# Mutating a minibinder against a bacterial DUF3349 protein

A loop methionine stands out on the target, a bacterial DUF3349 domain-containing protein. It shares the site with an acidic pair and two partly hydrophobic stretches, which a 90-residue minibinder meets mainly through helix 3. Every structure and effect here is predicted, and none is measured.

Target sequence: MGKNLSPKDSELYNRIDEVLHYIWDPIRVSGVPMARDEYHSYLPQVFSLVKEDASPDQIANYLIDVVTNKIGLSESMDHALEVVNVLQDWKRVLGEKYDNL

Starting binder: SFSAAEKKLKDELIEKFAKAPGMKPSDLVAEMEKYLPGYSSAKKNKLMLKFLLKFRELLEQNPNASPAERKKLLKKFMKKHFKNVAKENQ

Folding the sequences together gives this model.
Amino acid sequence: MGKNLSPKDSELYNRIDEVLHYIWDPIRVSGVPMARDEYHSYLPQVFSLVKEDASPDQIANYLIDVVTNKIGLSESMDHALEVVNVLQDWKRVLGEKYDNL
Amino acid sequence: SFSAAEKKLKDELIEKFAKAPGMKPSDLVAEMEKYLPGYSSAKKNKLMLKFLLKFRELLEQNPNASPAERKKLLKKFMKKHFKNVAKENQ
Repeated sequence: MGKNLSPKDSELYNRIDEVLHYIWDPIRVSGVPMARDEYHSYLPQVFSLVKEDASPDQIANYLIDVVTNKIGLSESMDHALEVVNVLQDWKRVLGEKYDNL
Repeated sequence: SFSAAEKKLKDELIEKFAKAPGMKPSDLVAEMEKYLPGYSSAKKNKLMLKFLLKFRELLEQNPNASPAERKKLLKKFMKKHFKNVAKENQ
């Protein structure tokens, strides 16, 4: 847990990491432990977008840009938006959790 | 570092993807290693497995590709993937 993030933000960062690895997972590496860091380079930007309340389309467009321009695969807007729903749900859930403390 | 299960997966993918006409498993390994001079054996194996997993997804997106088309996809995708690896290590 990093000393530069609040407990809420640190937990959000970890939940986003898990969403990228287990739910988004465009390369399907979730069953391969040595690939746990595969999406870590994209994590700070996704965290920033989610934390700053970027629109679903803005976040989905970033995910699509990564898949197409960084990884070199195809990605659908529908799939990207499903992932964004999970990301934004985590922000909402953690906001509620820490507001009740 | 590189587990027996990860090695088995790497070897299985190499066998699968090298069945394109004119390529032995060792030829595919040699082609990947051209992009990986100076890395430890463990890091080479990790980077190769990451490439193979990405290439698996590319082939699934192109299920009707001919053997010649698969070879072209392999060369193009390998160059793109390892160009990004080189940037990350500089």

Each trial mutates the reference, the best design so far. Residues belong to the binder unless marked as the target's.

## Trial 1

L53 touches target V29, and R56 hydrogen-bonds to the backbone of target I27 and R28. What do L53K and R56K do?

Predicted binding is reduced. The variant cannot be placed reliably, but lysine may suit neither the hydrophobic contact nor the backbone bonds.

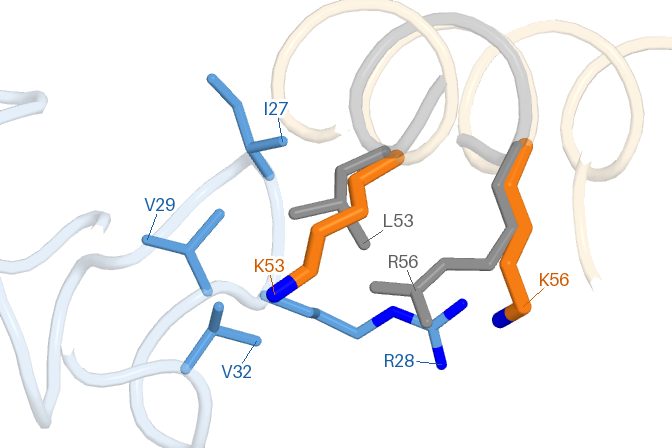
L53K and R56K on the reference pose, with old side chains gray, new ones orange, and target I27, R28, V29 and V32 blue. Throughout, dashed lines are the polar contacts of just the one model drawn; a bond that most other predictions lack is treated as absent in the text.

## Trial 2

R70, in helix 4, makes no lasting target contact. Does R70K matter?

Predicted binding is essentially unchanged, and the reference stays. The charge is conserved, though the variant's placement is uncertain.

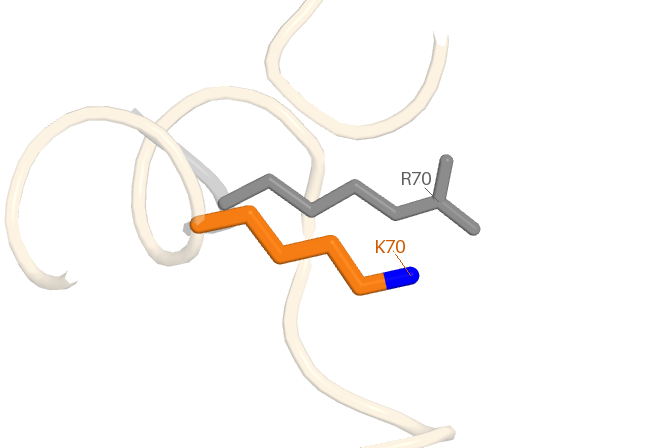
R70K, with no target residue nearby.

## Trial 3

What happens when A5E adds a charge in helix 1, where alanine has no target partner?

The prediction is about level, so A5 remains. Glutamate finds no partner either, which probably explains the tie.

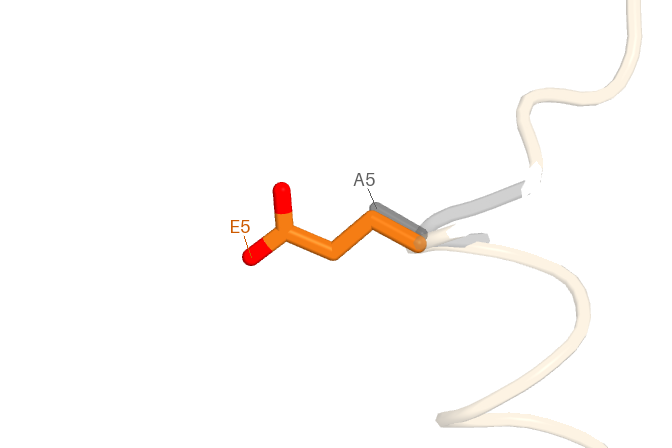
A5E, with no target residue in range.

## Trial 4

K54 touches target I27 and forms a salt bridge with target E38. Q61 lies against target L73 and S74, hydrogen-bonding to the latter's backbone. How do K54M and Q61N fare?

They come out behind in the prediction, without a dependable pose. Methionine cannot keep the salt bridge, and asparagine may be too short for the backbone bond.

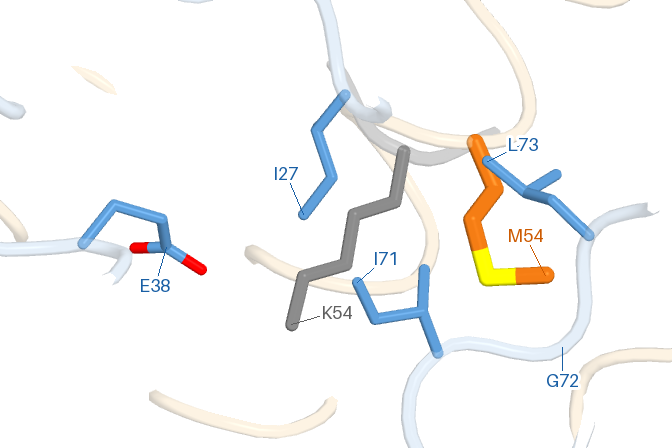
K54M beside target I27, E38 and I71.

## Trial 5

K19 sits outside the interface, while K54 meets target I27 and E38. What follows from K19E with K54R?

Predicted binding is improved, and both enter the reference. R54 keeps the same partners. Its broad guanidinium group may pair better with the acid, although K19E could also contribute.

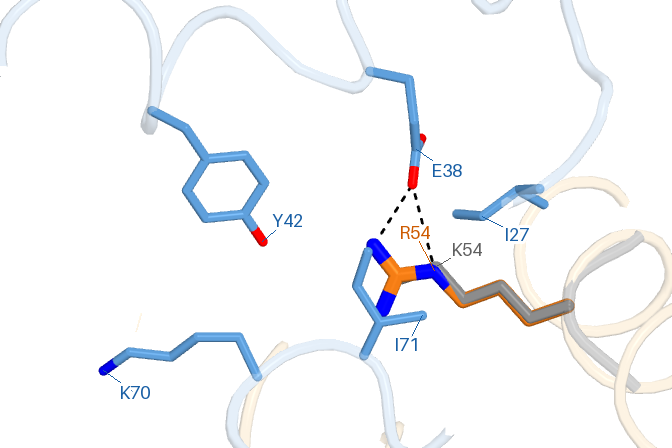
K54R among target I27, E38, Y42 and I71.

## Trial 6

R54 now spans target I27 and E38. What does R54N change?

The variant is expected to be a much weaker binder. No reliable pose emerges; short, neutral asparagine probably lacks both the reach and the charge for target E38.

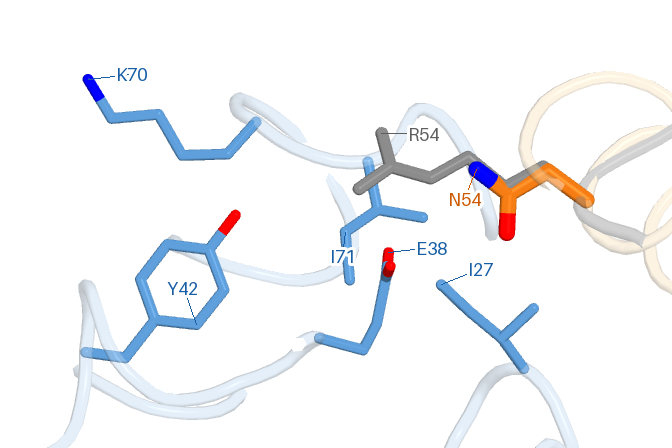
R54N on the reference pose, near target I27 and E38.

## Trial 7

K50 forms salt bridges with target D37 and E38. E57 pairs with target R28 and touches target I27 and L73. What comes of K50L and E57M?

The predicted effect is strongly negative. The placement is unresolved, but neither hydrophobic replacement can form a salt bridge, a plausible cost at either position.

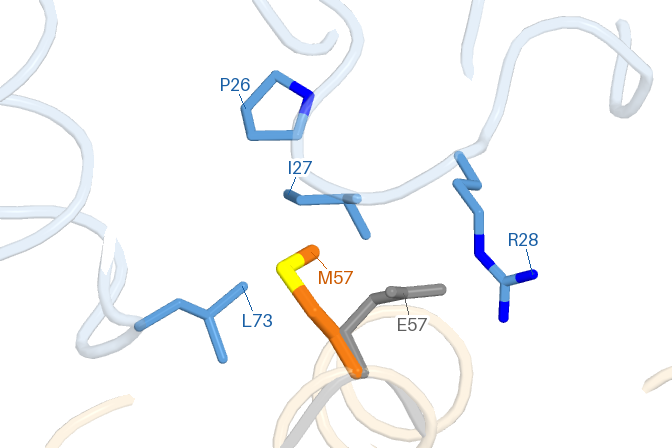
E57M on the reference pose, beside target I27, R28 and L73.

## Trial 8

M78, in helix 4, has no persistent target contact. How does M78V compare?

It is predicted to bind better and becomes the reference. V78 also stays off the target. Target M34 loses its backbone bond from E6 and its contact with K46, while R56 no longer lies near the like-charged target R28. These changes do not clearly explain the gain.

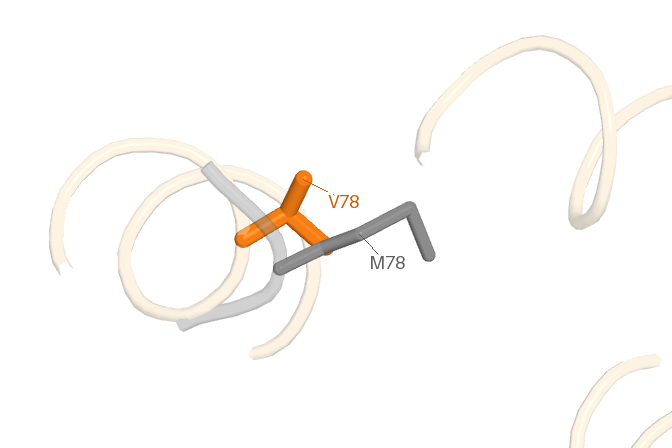
M78V, with no target residue nearby.

## Trial 9

Q61 touches target L73 and bonds to the backbone of target S74, while K80 only grazes target T68, N69 and G72. What about Q61F with K80R?

Predicted binding is greatly reduced, with no trustworthy pose. Phenylalanine's bulk and lack of an amide may be responsible, though K80R is not tested separately.

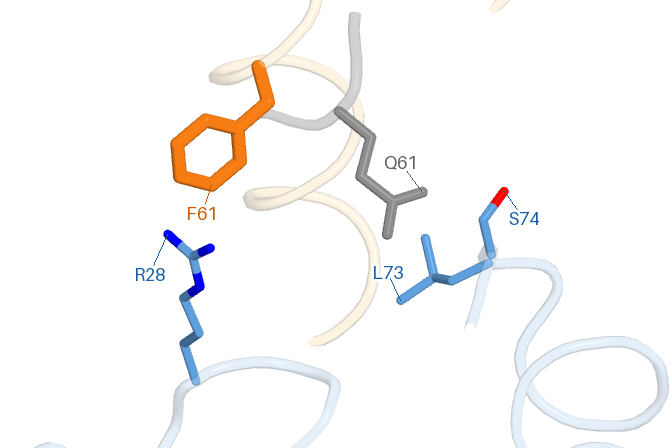
Q61F on the reference pose, near target R28, L73 and S74.

## Trial 10

E6 touches target M34, and E57 lies against target I27 and L73 while pairing with target R28. What do E6D and E57V bring?

The pair comes out ahead in the prediction and is carried forward. D6 still touches target M34, joined by K46 and K50, and L9 reaches target V32. V57 gives up target R28 but keeps target I27 and L73, while Q61 leaves that leucine. Compact valine may suit these hydrophobic neighbors, though E6D could share the credit.

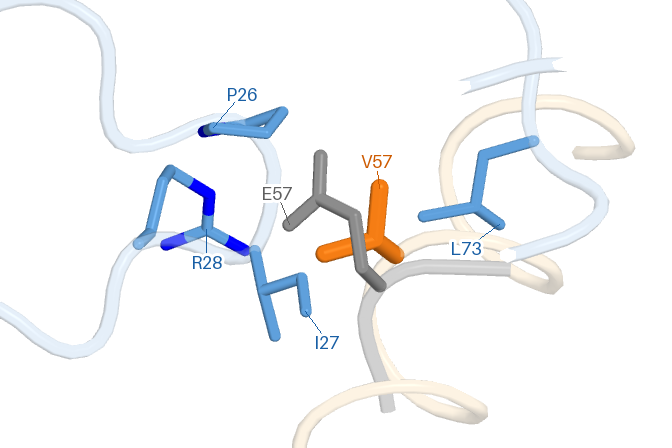
E57V among target P26, I27, R28 and L73.

## Trial 11

K46 rests against target M34. How does K46I fare?

It is predicted to bind far worse. I46 still touches the methionine, while R54 loses a contact that the reference makes with target I71. Lysine's charge or flexibility may matter, but the contacts hardly explain so large a drop.

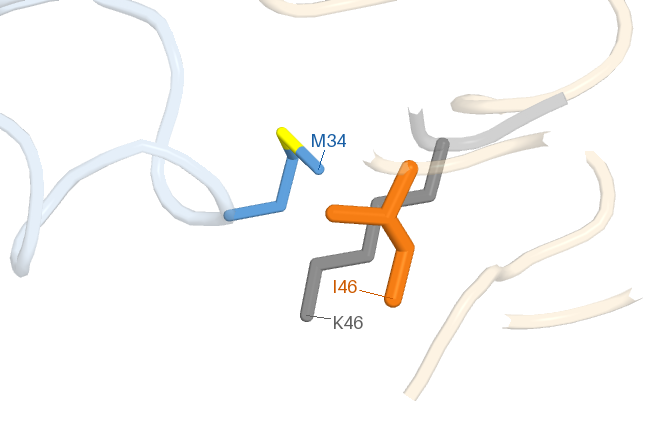
K46I beside target M34.

## Trial 12

Loop residues P37 and N64 make no regular target contact. Do P37K and N64D have an effect?

The predicted effect is negative. Neither new residue engages the target, and R54 parts from target I71. The cause is unclear, though loop shape may change.

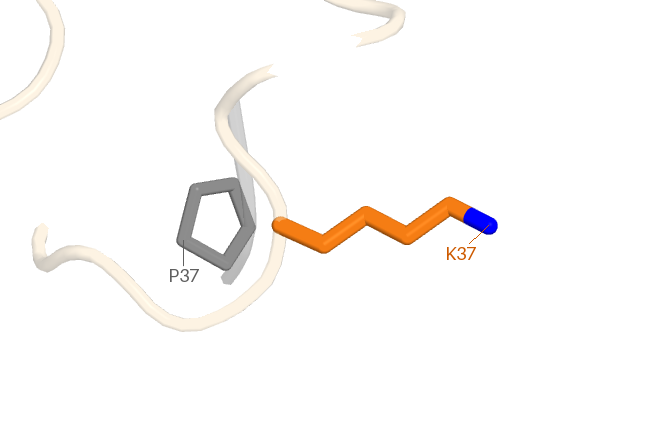
P37K, with no target residue in range.

## Trial 13

L58 touches target L73, and F77 covers target G72 and L73. What results from L58H and F77I?

The variant comes out far behind in the prediction. H58 meets target G72 and L73 and bonds to the backbone of target I71, but I77 loses contact. The binder shifts, separating L9 from target V32 and K50 from target M34. A hydrogen bond apparently cannot replace the hydrophobic cover.

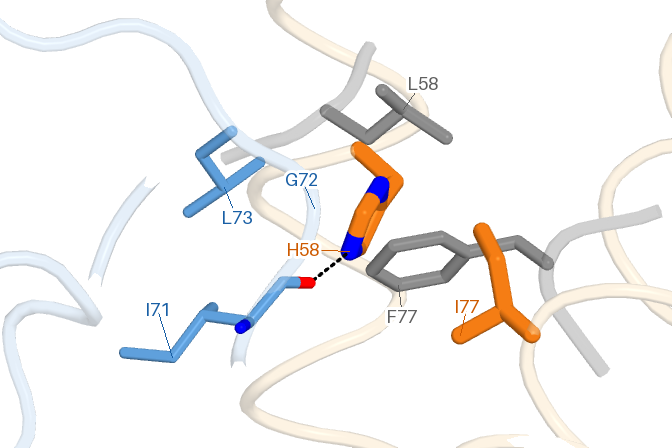
L58H and F77I beside target I71, G72 and L73.

## Trial 14

What does P37K do alone, replacing a proline outside the interface?

Predicted binding is sharply reduced. K37 has no target partner, L9 loses target V32, and N84 gains a backbone bond to target K70. Proline's rigidity may help position the helices, and N64D seems to soften its loss in trial 12.

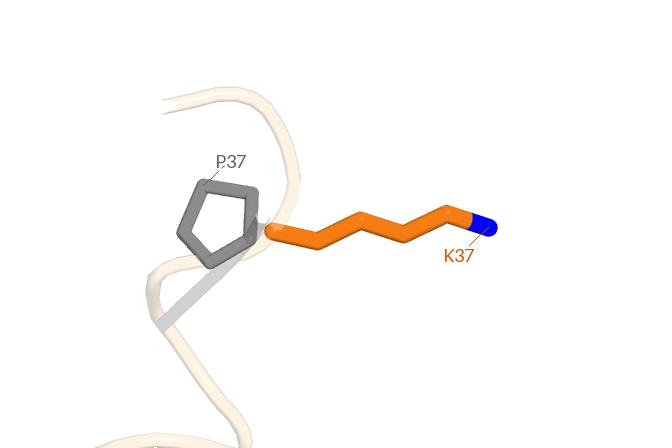
P37K, with no target residue close by.

## Trial 15

Neither the terminal S1 nor F17 in helix 1 holds a target contact. How do S1G and F17Q compare?

This design is expected to be a stronger binder and takes over as the reference. Both new residues remain off the interface, so contacts offer no explanation.

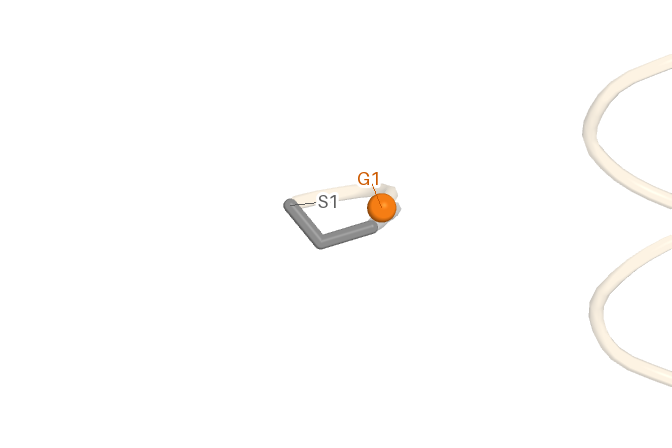
S1G, with no target residue nearby.

## Trial 16

G1 is free of the target, while R56 bonds to the backbone of target I27 and R28, close to the latter's positive charge. What do G1D and R56K do?

The predicted effect is strongly negative. Neither new residue holds a contact, and R54 loses target I71. As in trial 1, lysine probably cannot reproduce arginine's hydrogen bonds, although neither trial isolates R56K.

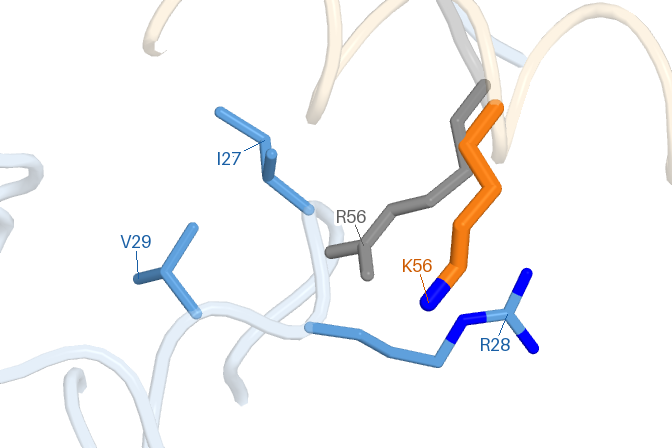
R56K near target I27, R28 and V29.

## Trial 17

V57 sits against target I27 and L73. What does the larger side chain of V57L do?

The variant is predicted to bind much worse. L57 keeps both partners and adds target R28, and Q61 regains target L73. Despite the extra contacts, leucine may crowd a spot that valine fits.

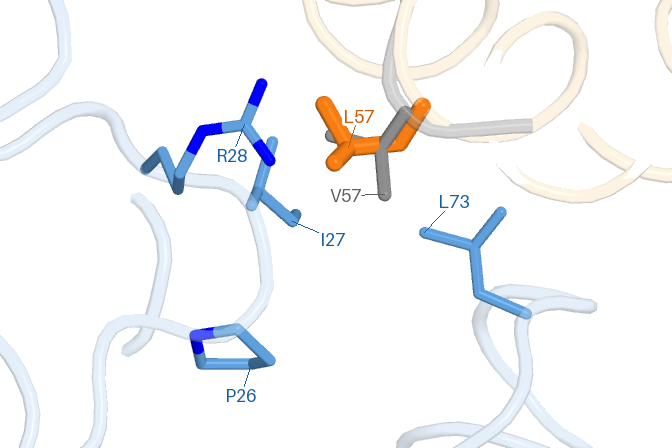
V57L among target P26, I27, R28 and L73.

## Trial 18

K50 touches target M34 and pairs with target D37 and E38, whereas E88 has no target partner. What follows from K50G and E88D?

Predicted binding is greatly reduced. Neither new residue contacts the target, and the binder adopts a different pose. Lost salt bridges are the likeliest cause, and glycine may also loosen helix 3.

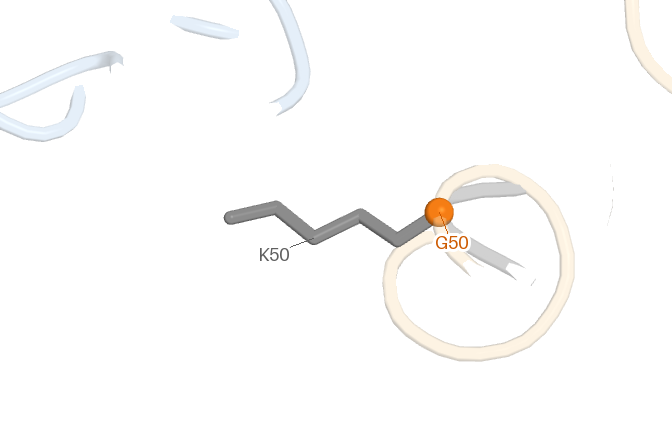
K50G, with the reference binder overlaid on the variant's pose and no target residue nearby.

## What the target wants from a binder

The best design comes from trial 15 and carries S1G, E6D, F17Q, K19E, K54R, E57V and M78V. It is predicted to bind far better than the start, with a confidently modelled interface.

Final binder: GFSAADKKLKDELIEKQAEAPGMKPSDLVAEMEKYLPGYSSAKKNKLMLKFLLRFRVLLEQNPNASPAERKKLLKKFVKKHFKNVAKENQ

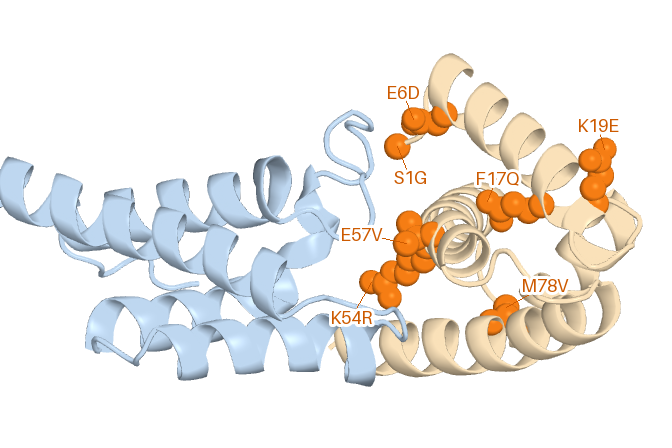
The final complex, with the target pale blue, the binder pale orange and mutated side chains as orange spheres.

The predictions favor long, positive side chains facing target D37 and E38, supplied by K50 and R54. Around target M34 they favor lysine over isoleucine at 46, alongside D6 and L49. Hydrophobic L9 and L53 cover the stretch from target V29 to V32, compact V57 fits against target I27 and L73, and L58 and aromatic F77 add cover over that leucine. R56, Q61 and K80 hydrogen-bond to the target's backbone, while acidic E60 pairs with target R28.

Single mutations argue against asparagine at 54, leucine at 57 and lysine in place of the loop proline at 37. Less directly, paired mutations suggest that predicted binding suffers from removing the charge at 50, replacing R56 or Q61, or disturbing the hydrophobic residues at 53, 58 and 77.